# A helical minibinder against bacterial dUTPase

The starting design is an 81-residue helical minibinder that lies across strands and loops of its target, a bacterial deoxyuridine 5'-triphosphate nucleotidohydrolase (dUTPase).

Target sequence: MLKVKLQRLHPNALIPAYQSAGASGFDLCALESLEIAPKSVGLVRTGLALELEKGYEVQVRSRSGLALKHQIVVLNSPGTIDSDYRGELQVILMNLGDVPFSIKAGDRIAQGVLCRIFQADFALSTELEATQRGTKGFGSSGV

Starting binder: GLAGFERLLEVMEEAARDPEPRYHPVRQAVQVLRAMRRVLQDPEVAAANARTPEDRRRLARFLRRAEVTLREAEALYARLQ

Folding the sequences together gives this model.
């Protein structure tokens, strides 16, 4: 497990938790209640800030249950929290549905995924090594 | 309605026009502004947010304002890299 410092910016902010030992994402909870109109967006505060080490990011991703049942997705998914960001984590939700969506304070409205990242050192080349897939994409395999 | 989009744009404008700009807020503004443009290009989303002639004019003004902000944010993002 990686140690991540967490700052509570408001007394009512809920500490993130993983749902199970094998979970890839931790819950992000709404600090305050709000309603998101159909076909519109809402900006949801968490009241939290993180300290990430270089080489890591947090991706803010949709909760599959909200997406399936209520057509609520993270607008800029995956929202990226860089290792030098110390501001409040905020979640931007899009309501793709036809009815208003109500958020209560404390509701789990997104998930955060802690990811190790690498920066590439690009080398320009006139040719690339051949593979069985070659230049085929989108469900193509050379086999 | 447009009110949620307008509030979000206000936050992104603050990031793009901060006299002491920082990498992450500017990067986020570019990402979010592009996402707003994408979803509002969907005719169903646009129609839901522009039901009257007045709403259509409001949407048009919002889109022009968002595009200016996006260009400002992109220029600033390039400078901060």
């Amino acid at each position: 497990m990686l140690k991540v410092k967490l700052q509570r910016l408001h007394p009512n902010a809920l500490i993130p938790a993983y749902q199970s030992a094998g979970a890839s994402g931790f819950d992000l909870c709404a600090l305050e209640s709000l309603e998101i109109a159909p076909k519109s967006v809402g900006l949801v505060r968490t009241g939290l800030a993180l300290e990430l080490e270089k080489g890591y990011e947090v991706q803010v991703r949709s909760r599959s249950g909200l997406a399936l049942k209520h057509q609520i997705v993270v607008l800029n998914s995956p929202g990226t929290i860089d290792s030098d960001y110390r501001g409040e984590l905020q979640v931007i939700l899009m309501n793709l549905g036809d009815v208003p969506f109500s958020i209560k304070a404390g509701d789990r409205i997104a998930q955060g995924v802690l990811c190790r990242i690498f920066q590439a050192d690009f080398a320009l080349s006139t040719e690339l090594e051949a593979t069985q897939r070659g230049t085929k994409g989108f469900g193509s395999s050379g086999v | 309605g447009l009110a949620g989009f307008e509030r979000l744009l206000e936050v992104m404008e603050e990031a793009a026009r901060d006299p002491e700009p920082r990498y992450h807020p500017v990067r986020q503004a570019v990402q979010v502004l592009r996402a707003m443009r994408r979803v509002l290009q969907d005719p169903e989303v646009a129609a839901a947010n522009a039901r009257t002639p007045e709403d259509r004019r409001r949407l048009a003004r919002f889109l022009r304002r968002a595009e200016v902000t996006l260009r400002e944010a992109e220029a600033l993002y390039a400078r901060l890299q």

The binder's helix 1 rests Phe5 and Leu8 against target Val41. Helix 2 runs from target Tyr85 and Asp82, met by binder His24 and Arg27, to target Leu75, met by binder Ala35 and Val39. Helix 3 gathers around target Lys39.

All structures here, and all verdicts on whether a mutation strengthens, weakens or maintains binding, come from computation rather than measurement. Each trial mutates the running best, initially the starting design, and is compared with it.

## Trial 1: G4L/R27Q

With G4L/R27Q, predicted affinity decreases sharply, and no reliable pose emerges. Leucine adds bulk where binder Gly4 grazed target Ser40 and Val41, while neutral glutamine cannot reproduce Arg27's salt bridge to target Asp82. Either mutation could be responsible.

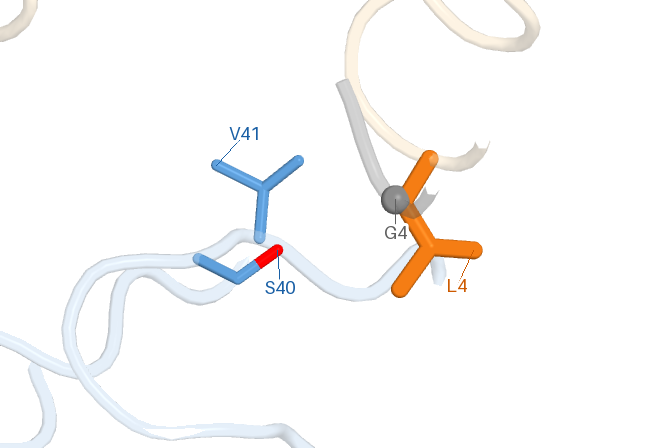
G4L beside target Ser40 and Val41, with the old side chain gray, the new one orange and target residues blue. The close-ups each come from a single predicted structure, whose polar contacts are dashed; the text follows the consensus of the predictions, so the two can differ.

## Trial 2: R22N/V32D

R22N/V32D is predicted to bind much more weakly. Binder loop residue 22 loses only a faint contact with target Asp84. In helix 2, Asp32 hydrogen-bonds to target Asn76 but brings a charge against hydrophobic target Ile92, where valine sat. Shedding water from that carboxylate may cost more than the bond repays.

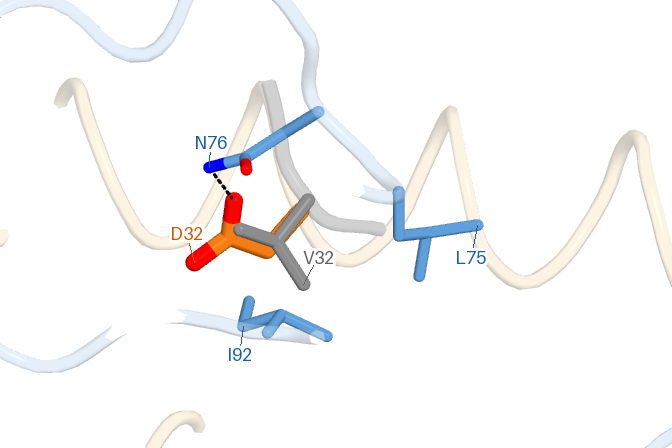
V32D with target Leu75, Asn76 and Ile92.

## Trial 3: V45I

V45I leaves predicted affinity essentially unchanged. The longer helix 3 side chain still leans on target Lys39 and now reaches target Met94. There appears to be room for the extra carbon but little reward, and valine stays.

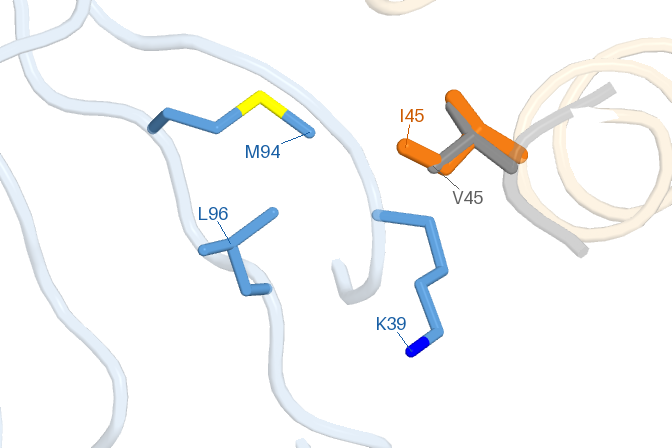
V45I with target Lys39, Met94 and Leu96.

## Trial 4: L8I/Q31L/N49G

L8I/Q31L/N49G underperforms badly in silico and has no dependable pose. Binder Leu8 had nestled against target Val41 and Ile92, Asn49 had hydrogen-bonded to the backbone of target Lys39, and Gln31 had no consistent partner. Altered branching at 8 or a helix-loosening glycine at 49 could each do harm.

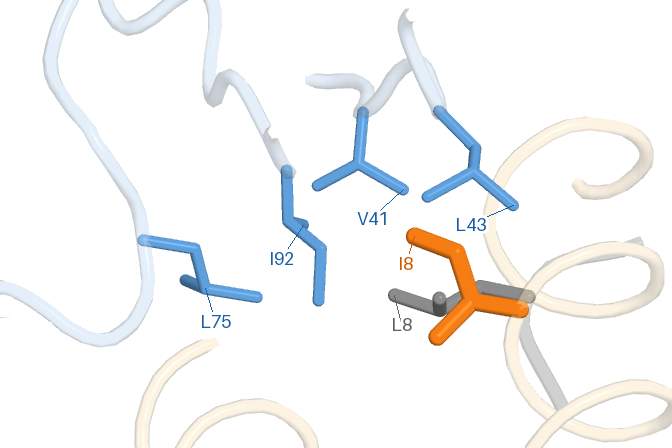
L8I with target Val41, Leu43, Leu75 and Ile92.

## Trial 5: G4P

With G4P, the modelled interface improves, giving a new running best. Proline sits against target Val41, which glycine only brushed. Binder Tyr23 gains contact with target Asp82, while Gly1 loses its backbone hydrogen bond to target Ser40. Proline is well tolerated in a helix's first turn, and its compact ring probably adds nonpolar contact without crowding.

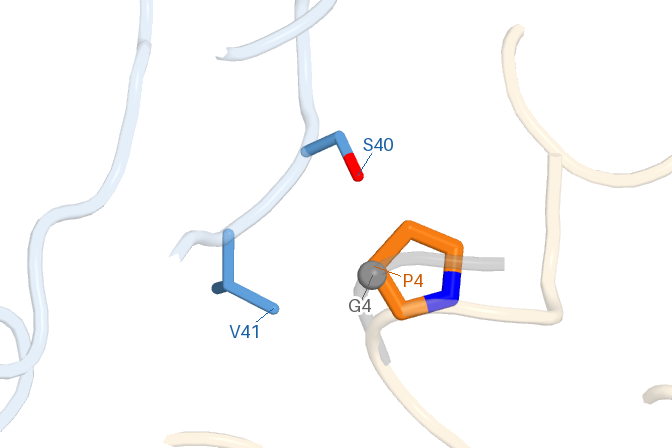
G4P with target Ser40 and Val41.

## Trial 6: F5L

F5L is predicted to diminish binding greatly. Binder Phe5 spans target Ser40, Val41 and Met94, whereas leucine reaches only Val41. Binder Val39 and Val45 also lose touch with Met94, suggesting that the broad ring supports a whole hydrophobic cluster.

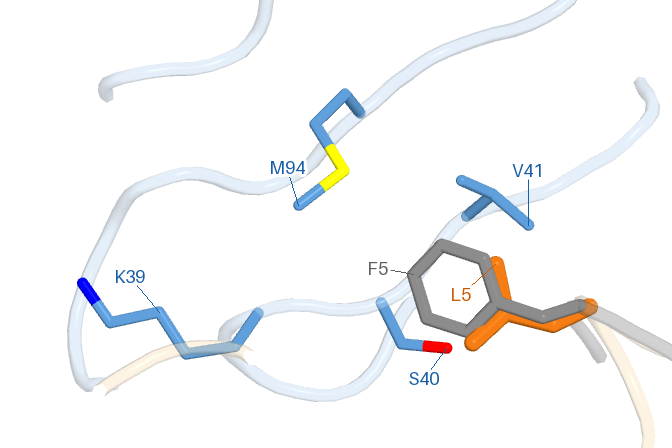
F5L with target Lys39, Ser40, Val41 and Met94.

## Trial 7: F5I/N49I

F5I/N49I causes a steep decrease in predicted affinity, leaving the pose uncertain. The binder again loses its ring over target Ser40, Val41 and Met94, and Ile49's side chain cannot hydrogen-bond to the backbone of target Lys39. The result agrees with F5L, though the two losses cannot be separated.

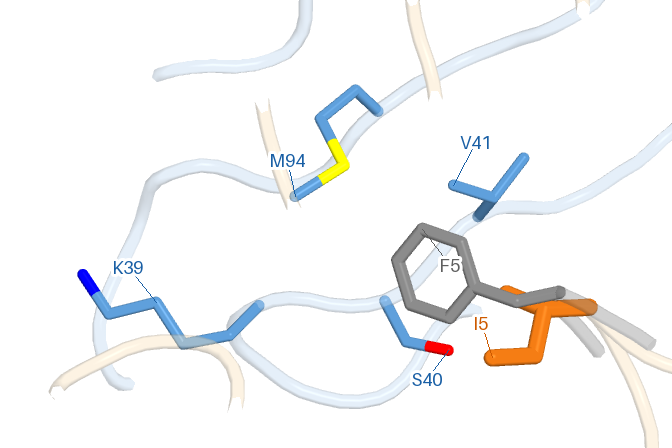
F5I with target Lys39, Ser40, Val41 and Met94.

## Trial 8: H24N

Under H24N, the modelled interface deteriorates. In the running best, binder His24 lies against target Ile81, Asp82 and Tyr85, hydrogen-bonding to Asp82 and the backbone of target Thr80. Asparagine keeps only the Tyr85 contact and is probably too short to fill the site.

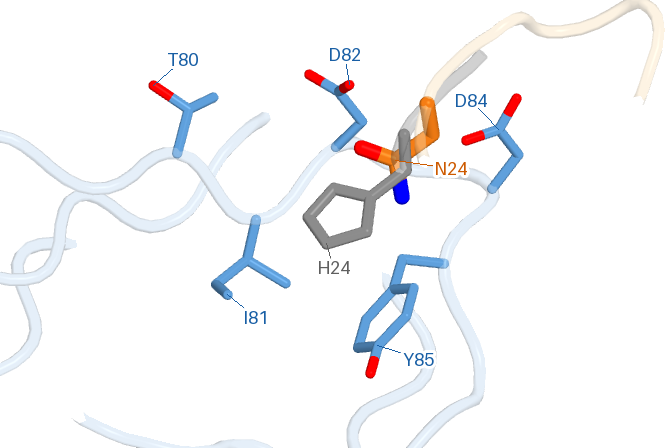
H24N with target Thr80, Ile81, Asp82, Asp84 and Tyr85.

## Trial 9: H24R/Q31N/V45A

H24R/Q31N/V45A is predicted to bind far more weakly, with no trustworthy pose. Arginine might seem a natural partner for target Asp82, but it may fit His24's niche poorly. Alanine also trims binder Val45's contact surface for target Lys39 and Met94, while Gln31 had only skimmed the target. No single cause can be assigned.

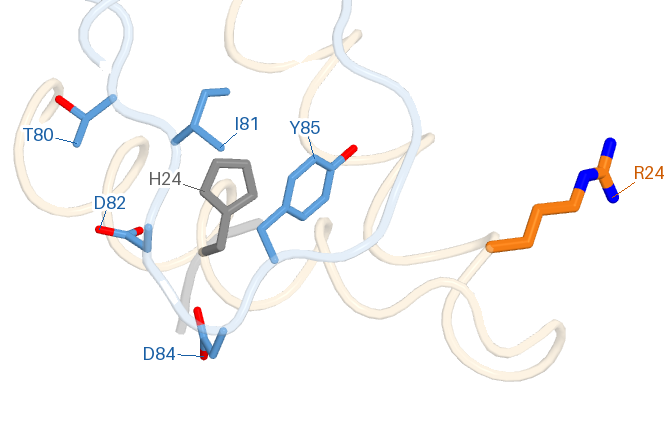
H24R, laid onto the earlier design's pose, with target Thr80, Ile81, Asp82, Asp84 and Tyr85.

## Trial 10: V11R/E14R/Y23K

V11R/E14R/Y23K outperforms the running best in silico and replaces it. In helix 1, Arg11 reaches target Leu43, which valine did not, plausibly using the nonpolar stem of its side chain. Binder residue 14 has no steady partner before or after. Lys23 gives up tyrosine's contact with target Asp82, and binder His24 loses its hydrogen bond there. The gain belongs to the set as a whole.

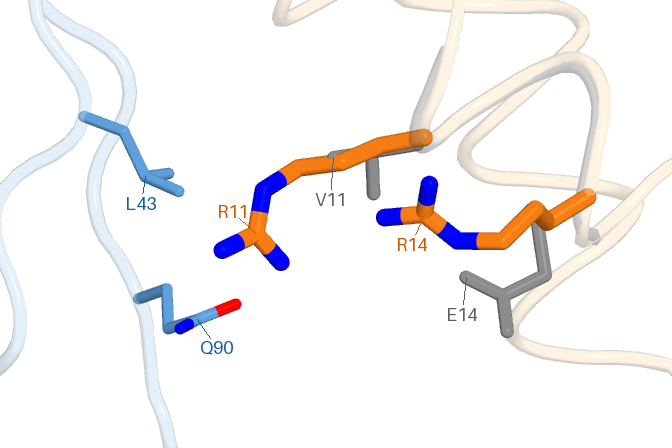
V11R and E14R with target Leu43 and Gln90.

## Trial 11: Q31Y/V32M

With Q31Y/V32M, the modelled interface deteriorates markedly. Binder Met32 adds target Leu75 to valine's partners, Asn76 and Ile92, while Tyr31 loses glutamine's faint contacts. Binder Leu8 gains contact with target Val41, and the hydrogen bond to target Thr80's backbone passes from binder His24 to Gln28. These contacts do not readily explain so large a drop.

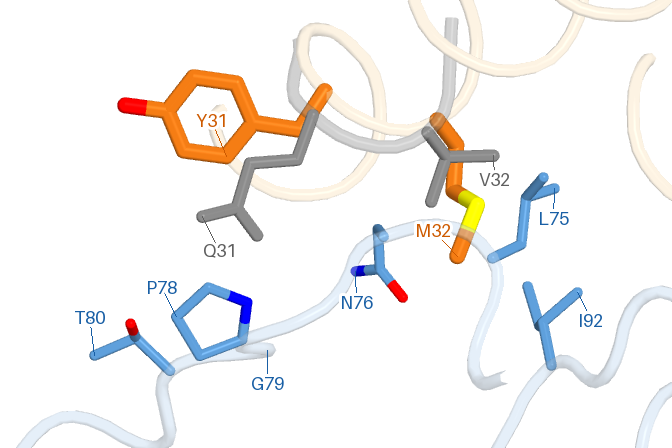
V32M and Q31Y with target Leu75, Asn76, Pro78, Gly79, Thr80 and Ile92.

## Trial 12: V39K/V45W

V39K/V45W strongly diminishes predicted binding, and no clear pose remains. Both binder valines touched target Met94, with Val39 also meeting target Leu75 and Val45 target Lys39. A charge and a bulky indole probably suit this snug, largely nonpolar region poorly.

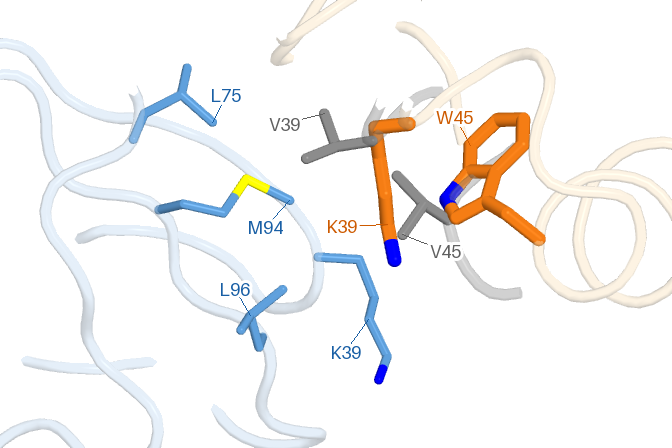
V39K and V45W with target Lys39, Leu75, Met94 and Leu96.

## Trial 13: V45S

For V45S, predicted affinity decreases greatly. Serine leaves target Met94 and scarcely reaches target Lys39, and binder Val39 loses target Leu75. Since isoleucine was tolerated, position 45 appears to need a medium-sized hydrophobic side chain.

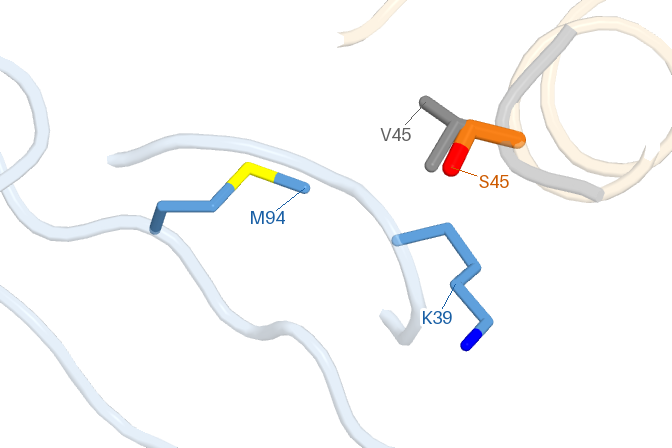
V45S with target Lys39 and Met94.

## Trial 14: A35V

A35V underperforms in silico. Valine touches target Leu75 just as alanine did, but binder Val32 loses target Ile92 and binder Val39 loses Leu75. The added bulk may prop helix 2 away from the surface.

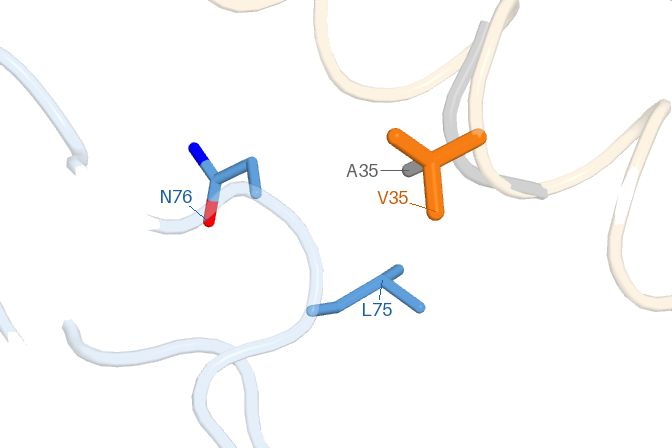
A35V with target Leu75 and Asn76.

## Trial 15: H24M/L40F

H24M/L40F is predicted to boost binding and becomes the running best. Binder Met24 gives up histidine's hydrogen bond to target Thr80's backbone but lies along target Ile81, Asp82 and Tyr85, where a flexible nonpolar chain may fit well. Binder Arg27 now bonds to that backbone, and Phe5 gains contact with target Met94, although binder Val32 loses target Ile92 and Val39 loses target Leu75. Binder residue 40 has no steady target contact before or after, but could contribute through the fold.

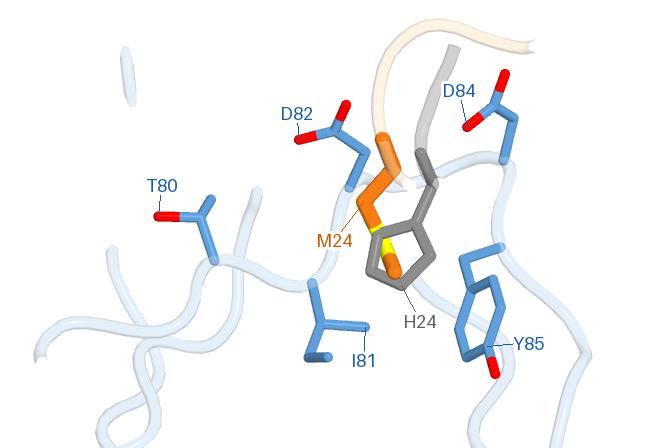
H24M with target Thr80, Ile81, Asp82, Asp84 and Tyr85.

## Trial 16: M36H/V39I/E44D

M36H/V39I/E44D is predicted to bind much more weakly. Binder residue 36 still only grazes target Leu75, and Ile39 keeps valine's contact with target Met94. The clearest change is in helix 3, where the shorter Asp44 loses glutamate's salt bridge to target Lys39. That is a plausible cause, though untested alone.

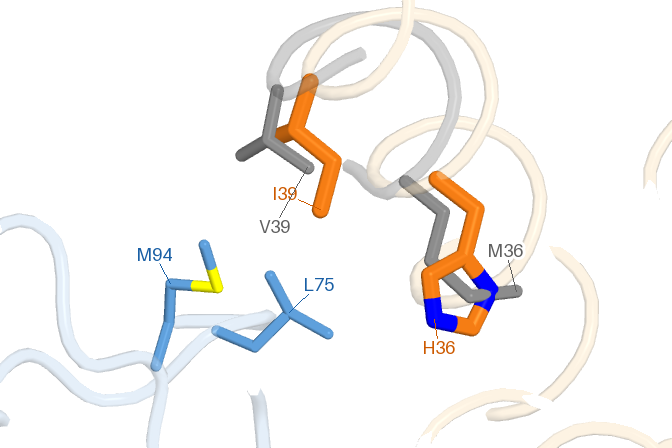
V39I and M36H with target Leu75 and Met94.

## Trial 17: F5Y/R27K

With F5Y/R27K, predicted affinity decreases. Binder Tyr5 keeps target Ser40 and Val41 and hydrogen-bonds to target Lys39's backbone, but loses target Met94. Binder Lys27 preserves the salt bridge to target Asp82 yet drops arginine's contact and hydrogen bond with target Thr80. Either loss could outweigh the new bond.

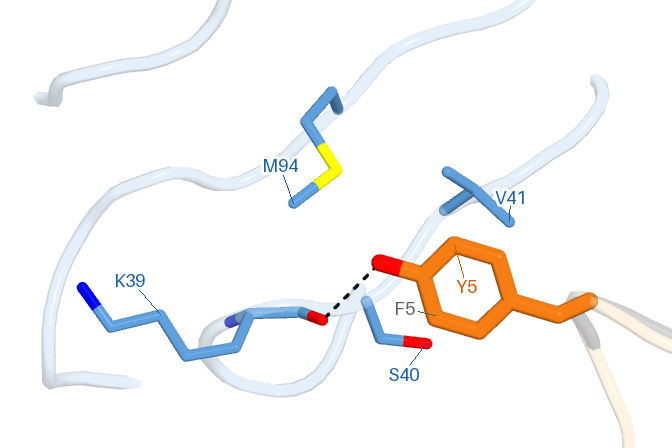
F5Y with target Lys39, Ser40, Val41 and Met94.

## The final design and what the target favors

The overall best comes from trial 15 and carries G4P/V11R/E14R/Y23K/H24M/L40F. It far outperforms the start in silico, and its interface is predicted with confidence, including a hydrogen bond from binder Arg11 to target Gln90.

Final binder: GLAPFERLLERMERAARDPEPRKMPVRQAVQVLRAMRRVFQDPEVAAANARTPEDRRRLARFLRRAEVTLREAEALYARLQ

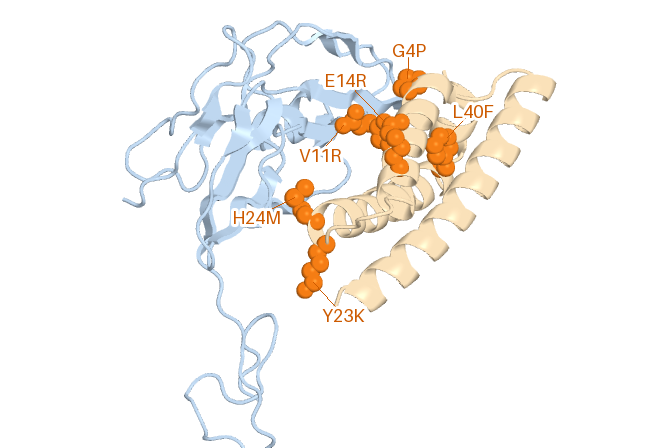
The whole final complex, with the target pale blue, the binder pale orange and side chains that differ from the start as orange spheres.

The predictions favor closely fitted nonpolar side chains around target Val41, Met94 and Leu75. The single mutations point to proline at binder position 4, phenylalanine at 5, a small alanine at 35, and valine or isoleucine at 45. Combined mutations suggest, less firmly, keeping Leu8, Val32 and Val39, with methionine at 24 along target Ile81 and Tyr85 and a long arginine at 11 reaching target Leu43.

The favored designs also keep polar anchors with enough reach: binder Arg27 for target Asp82 and Thr80, and binder Glu44 and Asn49 for the side chain and backbone of target Lys39. The predictions argue against shrinking positions 5, 24 or 45, enlarging 35, and probably against placing charges at 32 or 39 or trading nonpolar contact for an extra hydrogen bond.